Target, a protein-glutamate O-methyltransferase from Cyanobacteriota: MSLSNLDFDYLRHLVREHSAVALDAGKEYLVELHLSNYVRQIGFDTIANFIEHLKVSKFGDLHIAAIEHLVNYETTFFRDIYPFEALKDYILPEIIQRRQSCQSDKIKIWSAACSTGQEVYSIAMLIREHFPMLNEANLQIVASDFSNKALTRARNGIYSPLEVRRGLPANLRKKYFHSCGNEWQIDRELSNMINFHQINLIKPWSTLPFQQVDILFIRNVLIYFDINTKKDMLYKIKQVLHPEGYLFLGGGETTLNLDNDFERVQLGQAITYKLKS

Starting design, a minibinder of 92 residues: MVYRTEFKGFVVEIDRNDDGSFFATVDFGDQSGSKFTREPEVYFPANDADGKRVFVFIHVENEDDEVLIYIQNLEGDYVSLLAKFADLELIA

Predicted structure:
């Protein structure tokens, strides 16, 4: 049964309010593709019946599960462009200038729920396009995810013809990807920039081989945790983040009422967080 | 201009406008759909020849003058055709 415009609009609103992820027109397929099997598994005949149940129920586990299925499966290159514009126009120029004055450690970037790699490869392409002075001698990029399946895809950097075109300008696609059968593989020079690790974010971070992270992307992860787990996560972030470092959360995520040690900073159209001095 | 092609039994027509927008029509047996967009991509839900649910994506790359027709099932398996508009049948 086709998804009605009203049912899609409900899900669009639900996802936007709780994750700030936009399910724009033309993405209705995500609902059928990613929710159909789940909805039947939990006892609903149709997605429409499931949505009717969500509309009359208090926000809870079923709403969270719906959001998770829609958010975790929609990954594009340069997702939510504003953090990448902030990285290019404000953050990297400032850090590079500061480190030239007090040279010692590498600039450290962590993509802490990298999924199939589009986020971290967007960072890598941005650096290769605009910051050619950054290399293995002065830059460390770490990408992590809980899912070994996702990490295997991210390490290989292999994408379908459709995946490699979503969010990615044609000039970057032509420059950094080549055909591999019916698929497209990222240039090894980019994948070699990134250290991939399996990390469970709710476990201790004491064994991590890095600290003093300059730029931390941990987007659309906190929405799945209870308040105590969110507070513990922010505590761990404070321990790993450089005192002058930048934290990117997802658009529906905040430090408000969770941890008072973060300052919300607007850079262009992006919201980022820094530790208070 | 209107361009036509056929892929895996799906007849696809694309009417391109000067501003980069397009109108796409997909026909397969008694299944038919039409959509206009200002975005690079539209999709059409359908059933394949075996009656299995598929999604037909049409992605227009105006910079390279190309179209991607991408047919995906619920398991994530896909088949695709990438073609230049110059190689498609011009019907209007």
């Amino acid at each position: 049964m086709s998804l009605s415009n009203l049912d899609f609009d409900y899900l669009r609103h639900l996802v936007r309010e709780h994750s700030a992820v936009a399910l724009d027109a033309g993405k209705e397929y995500l609902v059928e593709l990613h929710l159909s099997n789940y909805v039947r598994q939990i006892g609903f005949d149709t997605i429409a019946n499931f949505i009717e149940h969500l509309k009359v129920s208090k926000f809870g586990d079923l709403h969270i599960a719906a959001i998770e299925h829609l958010v975790n499966y929609e990954t594009t290159f340069f997702r939510d462009i504003y953090p990448f514009e902030a990285l290019k126009d404000y953050i990297l120029p400032e850090i590079i200038q500061r480190r030239q004055s007090c040279q010692s450690d590498k600039i450290k970037i962590w993509s802490a729920a990298c999924s199939t790699g589009q986020e971290v490869y967007s960072i890598a392409m941005l650096i290769r396009e605009h910051f050619p002075m950054l290399n293995e001698a002065n830059l460390q990029i770490v990408a992590s995810d809980f899912s070994n399946k996702a990490l295997t895809r991210a390490r290989n950097g292999i994408y379908s013809p459709l995946e490699v075109r979503r969010g990615l300008p044609a000039n970057l696609r032509k420059k950094y990807f080549h055909s591999c059968g019916n698929e497209w593989q990222i240039d090894r020079e980019l994948s070699n920039m990134i250290n991939f690790h399996q990390i469970n974010l709710i476990k201790p971070w004491s064994t991590l081989p890095f600290q003093q992270v300059d730029i931390l992307f941990i987007r659309n992860v906190l929405i799945y945790f209870d308040i105590n787990t969110k507070k513990d996560m922010l505590y761990k972030i404070k321990q790993v983040l450089h005192p002058e470092g930048y934290l990117f959360l997802g658009g529906g995520e905040t430090t408000l009422n969770l941890d008072n040690d973060f300052e919300r900073v607007q850079l262009g159209q992006a919201i980022t967080y820094k530790l208070k001095s | 201009m209107v361009y036509r092609t056929e892929f895996k039994g799906f007849v696809v027509e694309i009417d391109r406008n000067d501003d980069g927008s397009f109108f796409a029509t997909v026909d397969f047996g008694d299944q038919s759909g039409s959509k206009f967009t200002r975005e690079p991509e539209v999709y059409f839900p359908a059933n394949d020849a075996d009656g299995k649910r598929v999604f037909v994506f049409i992605h227009v790359e105006n910079e390279d003058d190309e179209v991607l027709i991408y047919i995906q099932n619920l398991e994530g398996d896909y088949v695709s055709l990438l073609a230049k508009f110059a190689d498609l049948e011009l019907i209007a």

The site spanned two parts of the target. One was a helical stretch bearing Y29, E32, L33 and R40. The other combined a largely nonpolar patch, S160, P161 and L162, with the basic residues R165, R166, R173 and K174. The binder met both mainly with side chains projecting from its β-strands.

All structures here were modeled, and the effects on binding are estimates that no experiment has checked. Each variant was made from the best design so far, the incumbent, and compared with it.

The first edit, H59Y in binder strand 6, was predicted to be advantageous. Histidine had rested against target R165. Tyrosine kept that contact, reached target L162 and formed a hydrogen bond to the R165 backbone, suggesting that the longer ring and its hydroxyl suited this mixed surface. Elsewhere, binder Y43 gained a hydrogen bond to the backbone of target Y29. This variant became the incumbent.

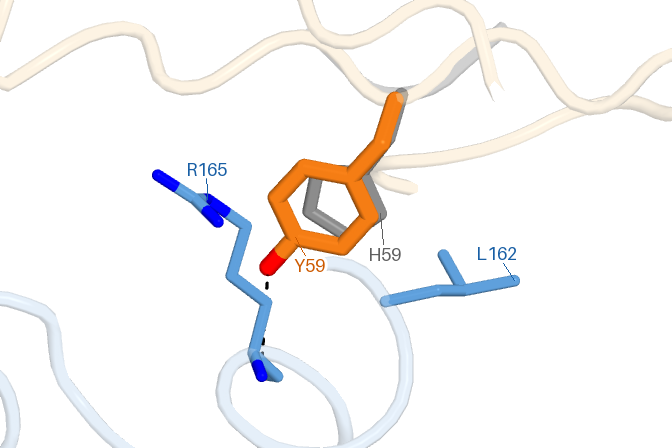
H59Y, with the old side chain in gray, the new one in orange, and target L162 and R165 in blue. In every panel, a dashed line is a polar contact in that particular model; the description keeps to bonds found in a majority of the models.

F57V, in the same strand, was predicted to be tolerated, with no clear change, and the incumbent stayed. Phenylalanine had touched target Y29 and L162, whereas valine reached only L162. Binder Y43 left target E28 and moved its hydrogen bond from target Y29 to R166, while the backbone of binder L74 gained one to target N37. These new bonds may have offset the lost packing.

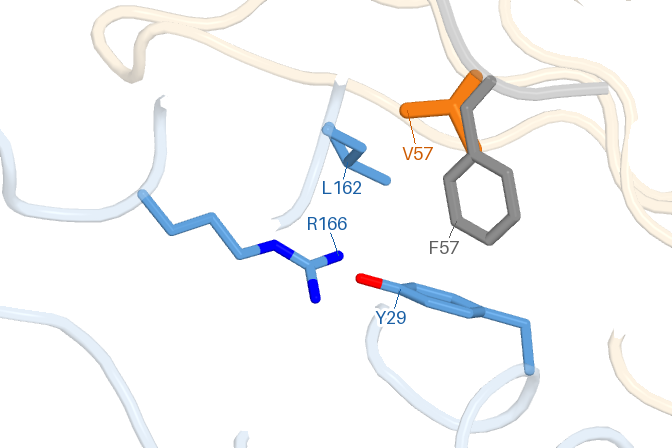
F57V beside target Y29, L162 and R166.

At the same position, the prediction for F57E was severely damaging. Like valine, glutamate kept target L162 and lost Y29, and binder Y43 again lost its contact with target E28 and its bond to the Y29 backbone. Glutamate did form a salt bridge with target R166, but this probably could not repay the cost of stripping water from a charge beside nonpolar residues.

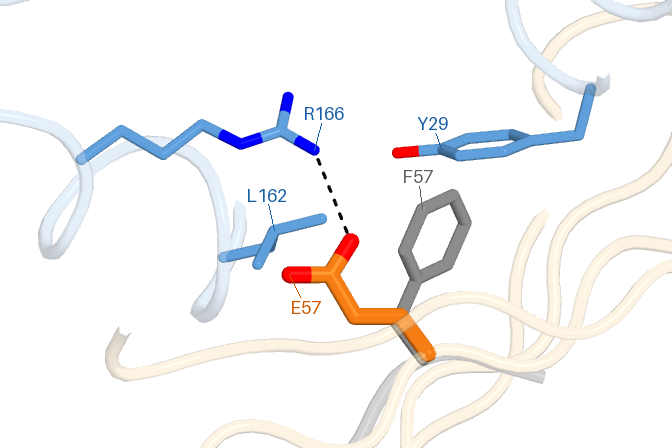
F57E with target Y29, L162 and R166.

In strand 5, E41Q was predicted to be damaging. The binder's glutamate had formed a salt bridge with target R166, while glutamine only grazed that residue, Y29 and L162. Because the two side chains are similar in size, the missing charge was the likely cause.

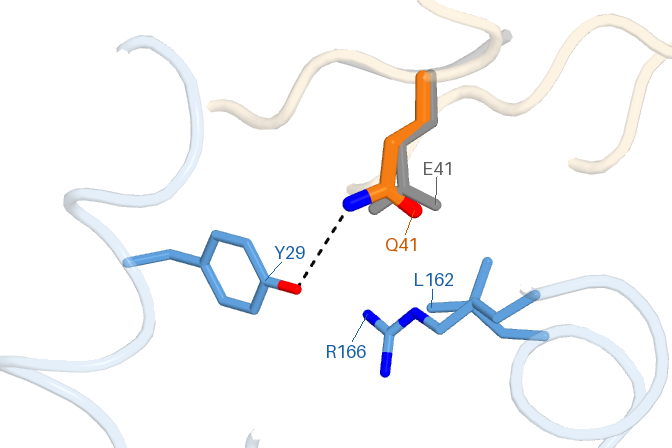
E41Q near target Y29, L162 and R166.

L68W, in strand 7, was expected to be highly damaging. Leucine had lain against target P161 and L162. The tryptophan variant could not be placed reliably on the target, so its contacts were unknown, although the bulky indole may have been too large for the space.

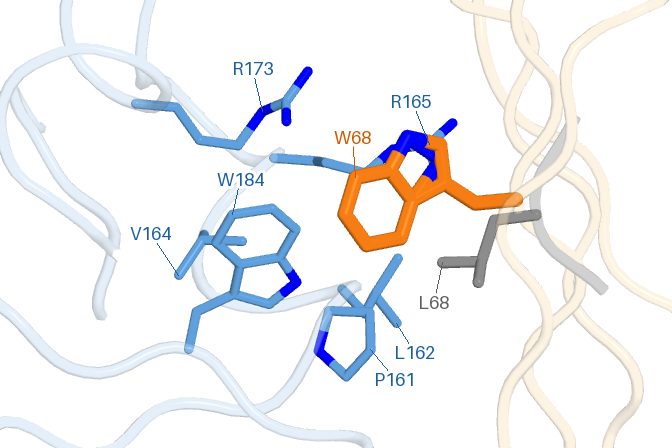
L68W among target P161, L162, V164, R165, R173 and W184.

The strand 5 edit P45A was predicted to be tolerated, bringing no advantage, and was not kept. Neither proline nor alanine held a consistent contact with the target, and the separation of binder Y43 from target E28 appeared to matter little.

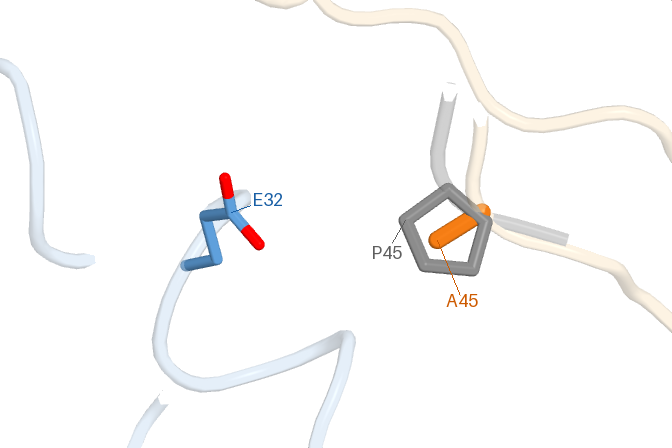
P45A near target E32.

E41V came out as damaging in the prediction. Valine merely brushed target L162 and R166, and the salt bridge was gone. With both a polar and a nonpolar replacement falling short, a negative charge seemed to be what this position needed.

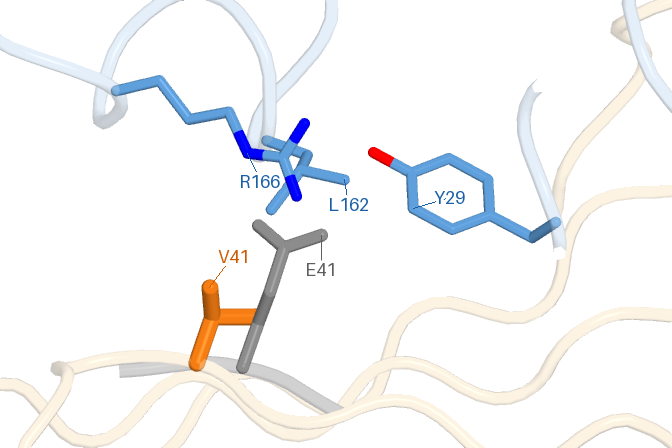
E41V beside target Y29, L162 and R166.

Y70F, in strand 7, was predicted to be tolerated and essentially neutral, leaving the incumbent in place. Removing the hydroxyl removed a hydrogen bond to target S160, but the ring still lay against S160 and L162. The packing probably mattered more, since a hydrogen bond often gains little over the bonds to water that it replaces.

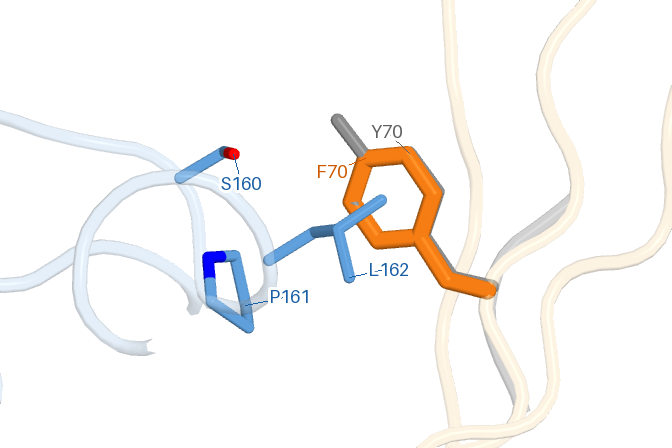
Y70F with target S160, P161 and L162.

The binder loop edit L74V was also expected to be tolerated, without benefit, and was set aside. Leucine had contacted target L33 and S36, whereas the shorter valine only skimmed E32, L33 and N37. That packing apparently contributed little.

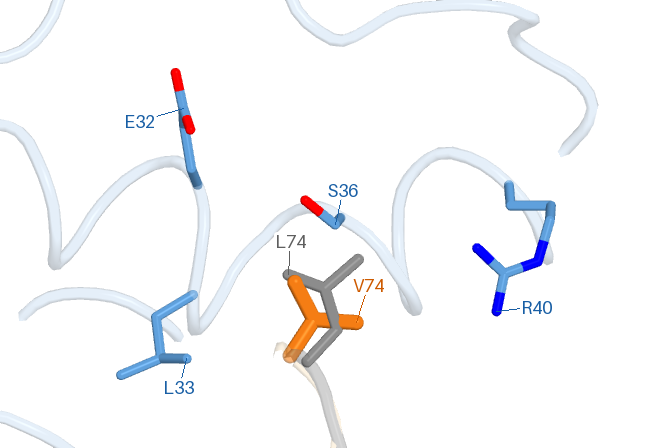
L74V near target E32, L33, S36 and R40.

Y43L, in strand 5, was predicted to be advantageous. Tyrosine had touched target G26, E28 and Y29 and hydrogen-bonded to the Y29 backbone. Leucine kept only the packing against Y29, but that target residue gained a hydrogen bond from binder K35 and a contact with binder P45. Meanwhile, binder F57 switched from target Y29 to L33, and binder L74 lost L33. The smaller side chain may have let its neighbors settle more favorably around the target tyrosine. This variant, carrying H59Y and Y43L, became the incumbent.

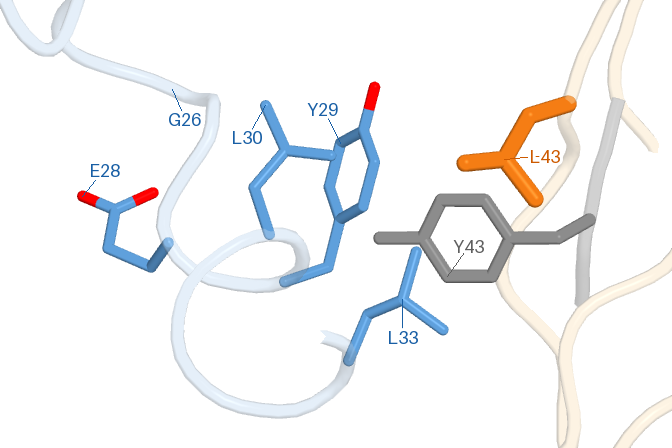
Y43L alongside target G26, E28, Y29, L30 and L33.

Shortening a loop residue with E75D was predicted to be tolerated, making no real difference, so it was not adopted. Aspartate lost glutamate's packing against target R40 but preserved the salt bridge, suggesting that the extra length was dispensable.

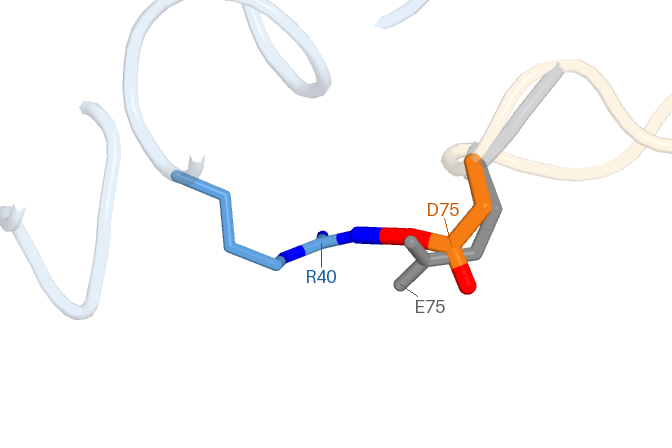
E75D beside target R40.

For L68P, the predicted effect was severely damaging. Where leucine had covered target P161 and L162, no trustworthy arrangement emerged for proline. Proline lacks the amide hydrogen used in strand pairing and may have distorted strand 7. Together with L68W, this suggested a need for a moderately sized side chain compatible with a sheet.

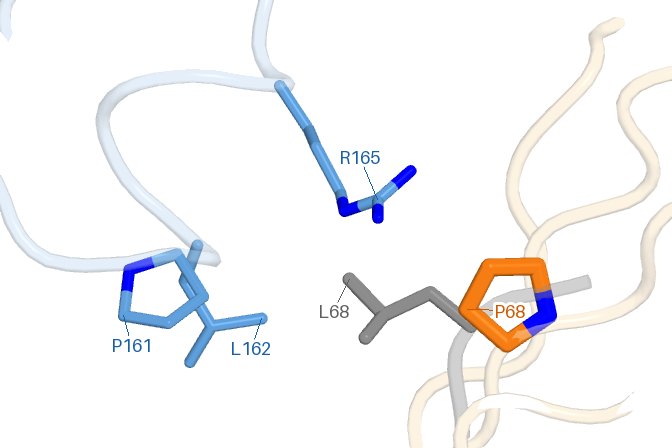
L68P with target P161, L162 and R165.

P45I was predicted to be damaging. In this incumbent the proline touched target Y29, and isoleucine did too. However, Y29 lost its hydrogen bond with binder K35 and its packing with binder F55, and binder E63 lost a hydrogen bond to the backbone of target A170. The larger side chain seemed to keep its own contact at its neighbors' expense.

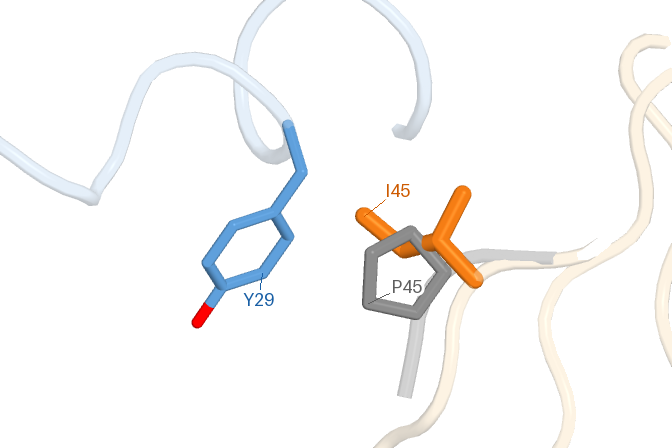
P45I next to target Y29.

At the binder's C-terminus, A92Q was expected to be tolerated, with little effect, and was not carried forward. Neither residue engaged the target steadily, which was consistent with that result.

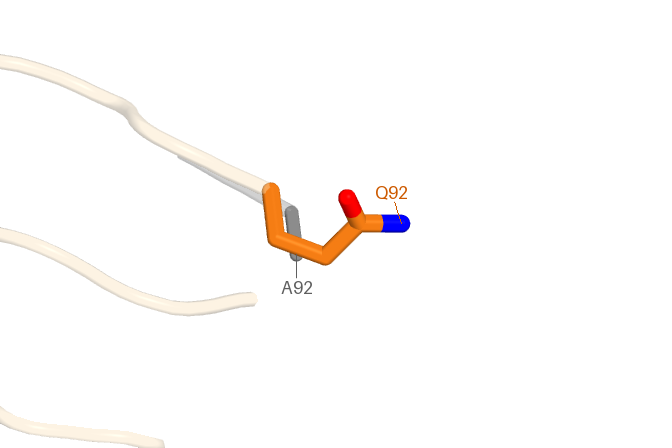
A92Q, with no target residue close enough to be drawn.

The strand 6 edit E61Y was predicted to be strongly damaging. Glutamate had formed salt bridges with target R165 and R173, while tyrosine made only glancing contact with them. A bulky neutral ring was presumably a poor substitute for a carboxylate facing these arginines.

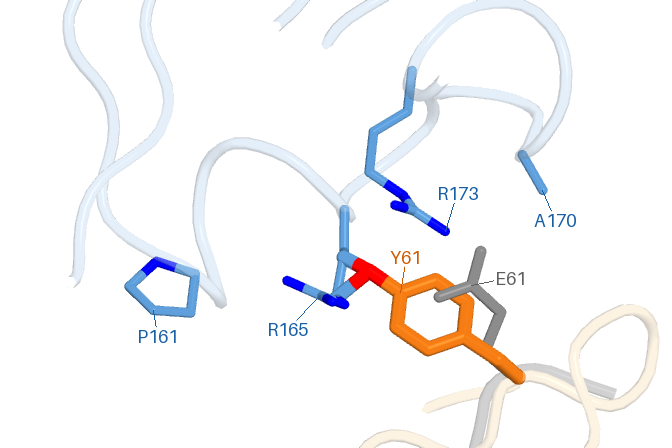
E61Y among target P161, R165, A170 and R173.

P45M was damaging according to the prediction. Methionine retained contact with target Y29, but binder K35 and F55 again lost their interactions with it, and binder F57 parted from target L33. Both a flexible and a branched replacement had now disturbed this cluster, pointing to bulk as the problem. The tolerance of the small alanine fitted that reading, although it had been tested before Y43L.

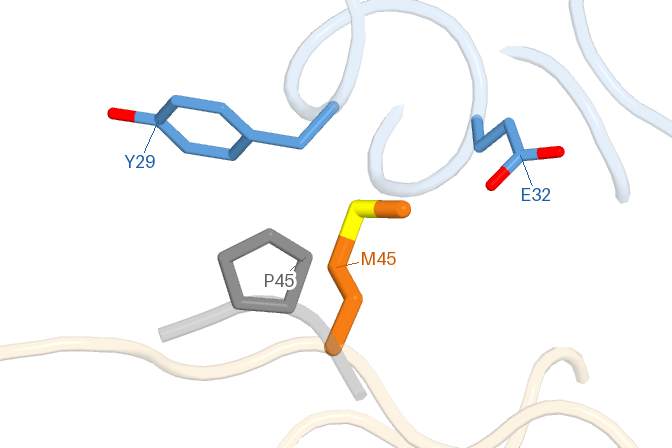
P45M near target Y29 and E32.

In strand 8, S80M was predicted to be damaging. Serine had scarcely reached target P161 and N182, and methionine packed against both. The contacts did not explain the setback.

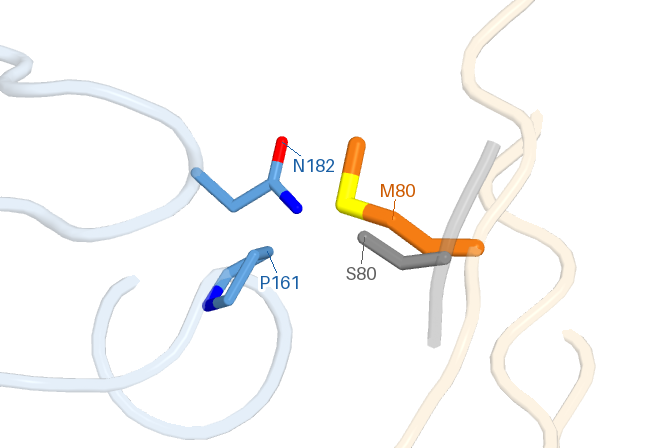
S80M beside target P161 and N182.

The best design overall carried H59Y and Y43L and was predicted to bind better than the start, with a confidently modeled interface. Its sequence was: MVYRTEFKGFVVEIDRNDDGSFFATVDFGDQSGSKFTREPEVLFPANDADGKRVFVFIYVENEDDEVLIYIQNLEGDYVSLLAKFADLELIA

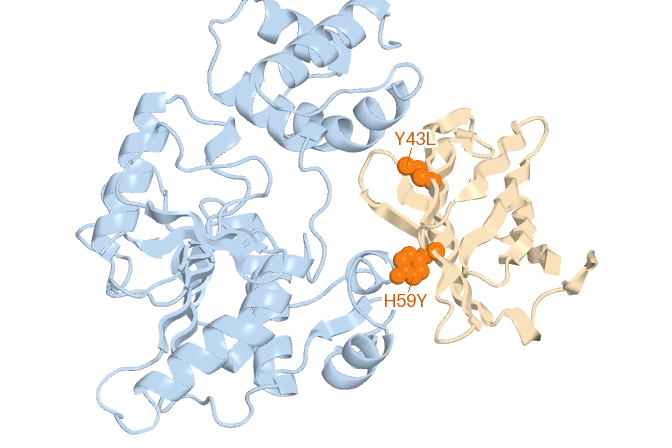
The final complex, with the target in pale blue, the binder in pale orange, and the side chains changed by H59Y and Y43L as orange spheres.

The predictions favored a binder that paired close nonpolar packing with well-placed acids. The patch around target P161 and L162 was best served by leucine at binder position 68 and tyrosine at 59, which also bonded to the backbone of target R165. Position 57 accepted phenylalanine or valine, and position 70 tyrosine or phenylalanine. Glutamate was preferred at binder position 41, facing target R166, and especially at 61, facing target R165 and R173. Around target Y29, the favored arrangement was leucine at binder position 43 and a compact proline at 45, with binder K35 and F55 also engaged.

Binder positions 74, 75 and 92 accepted the replacements tried. The changes to avoid, by these predictions, were removing the charge at 41 or 61, introducing an acid at 57, placing tryptophan or proline at 68, and adding bulk at 45 or 80.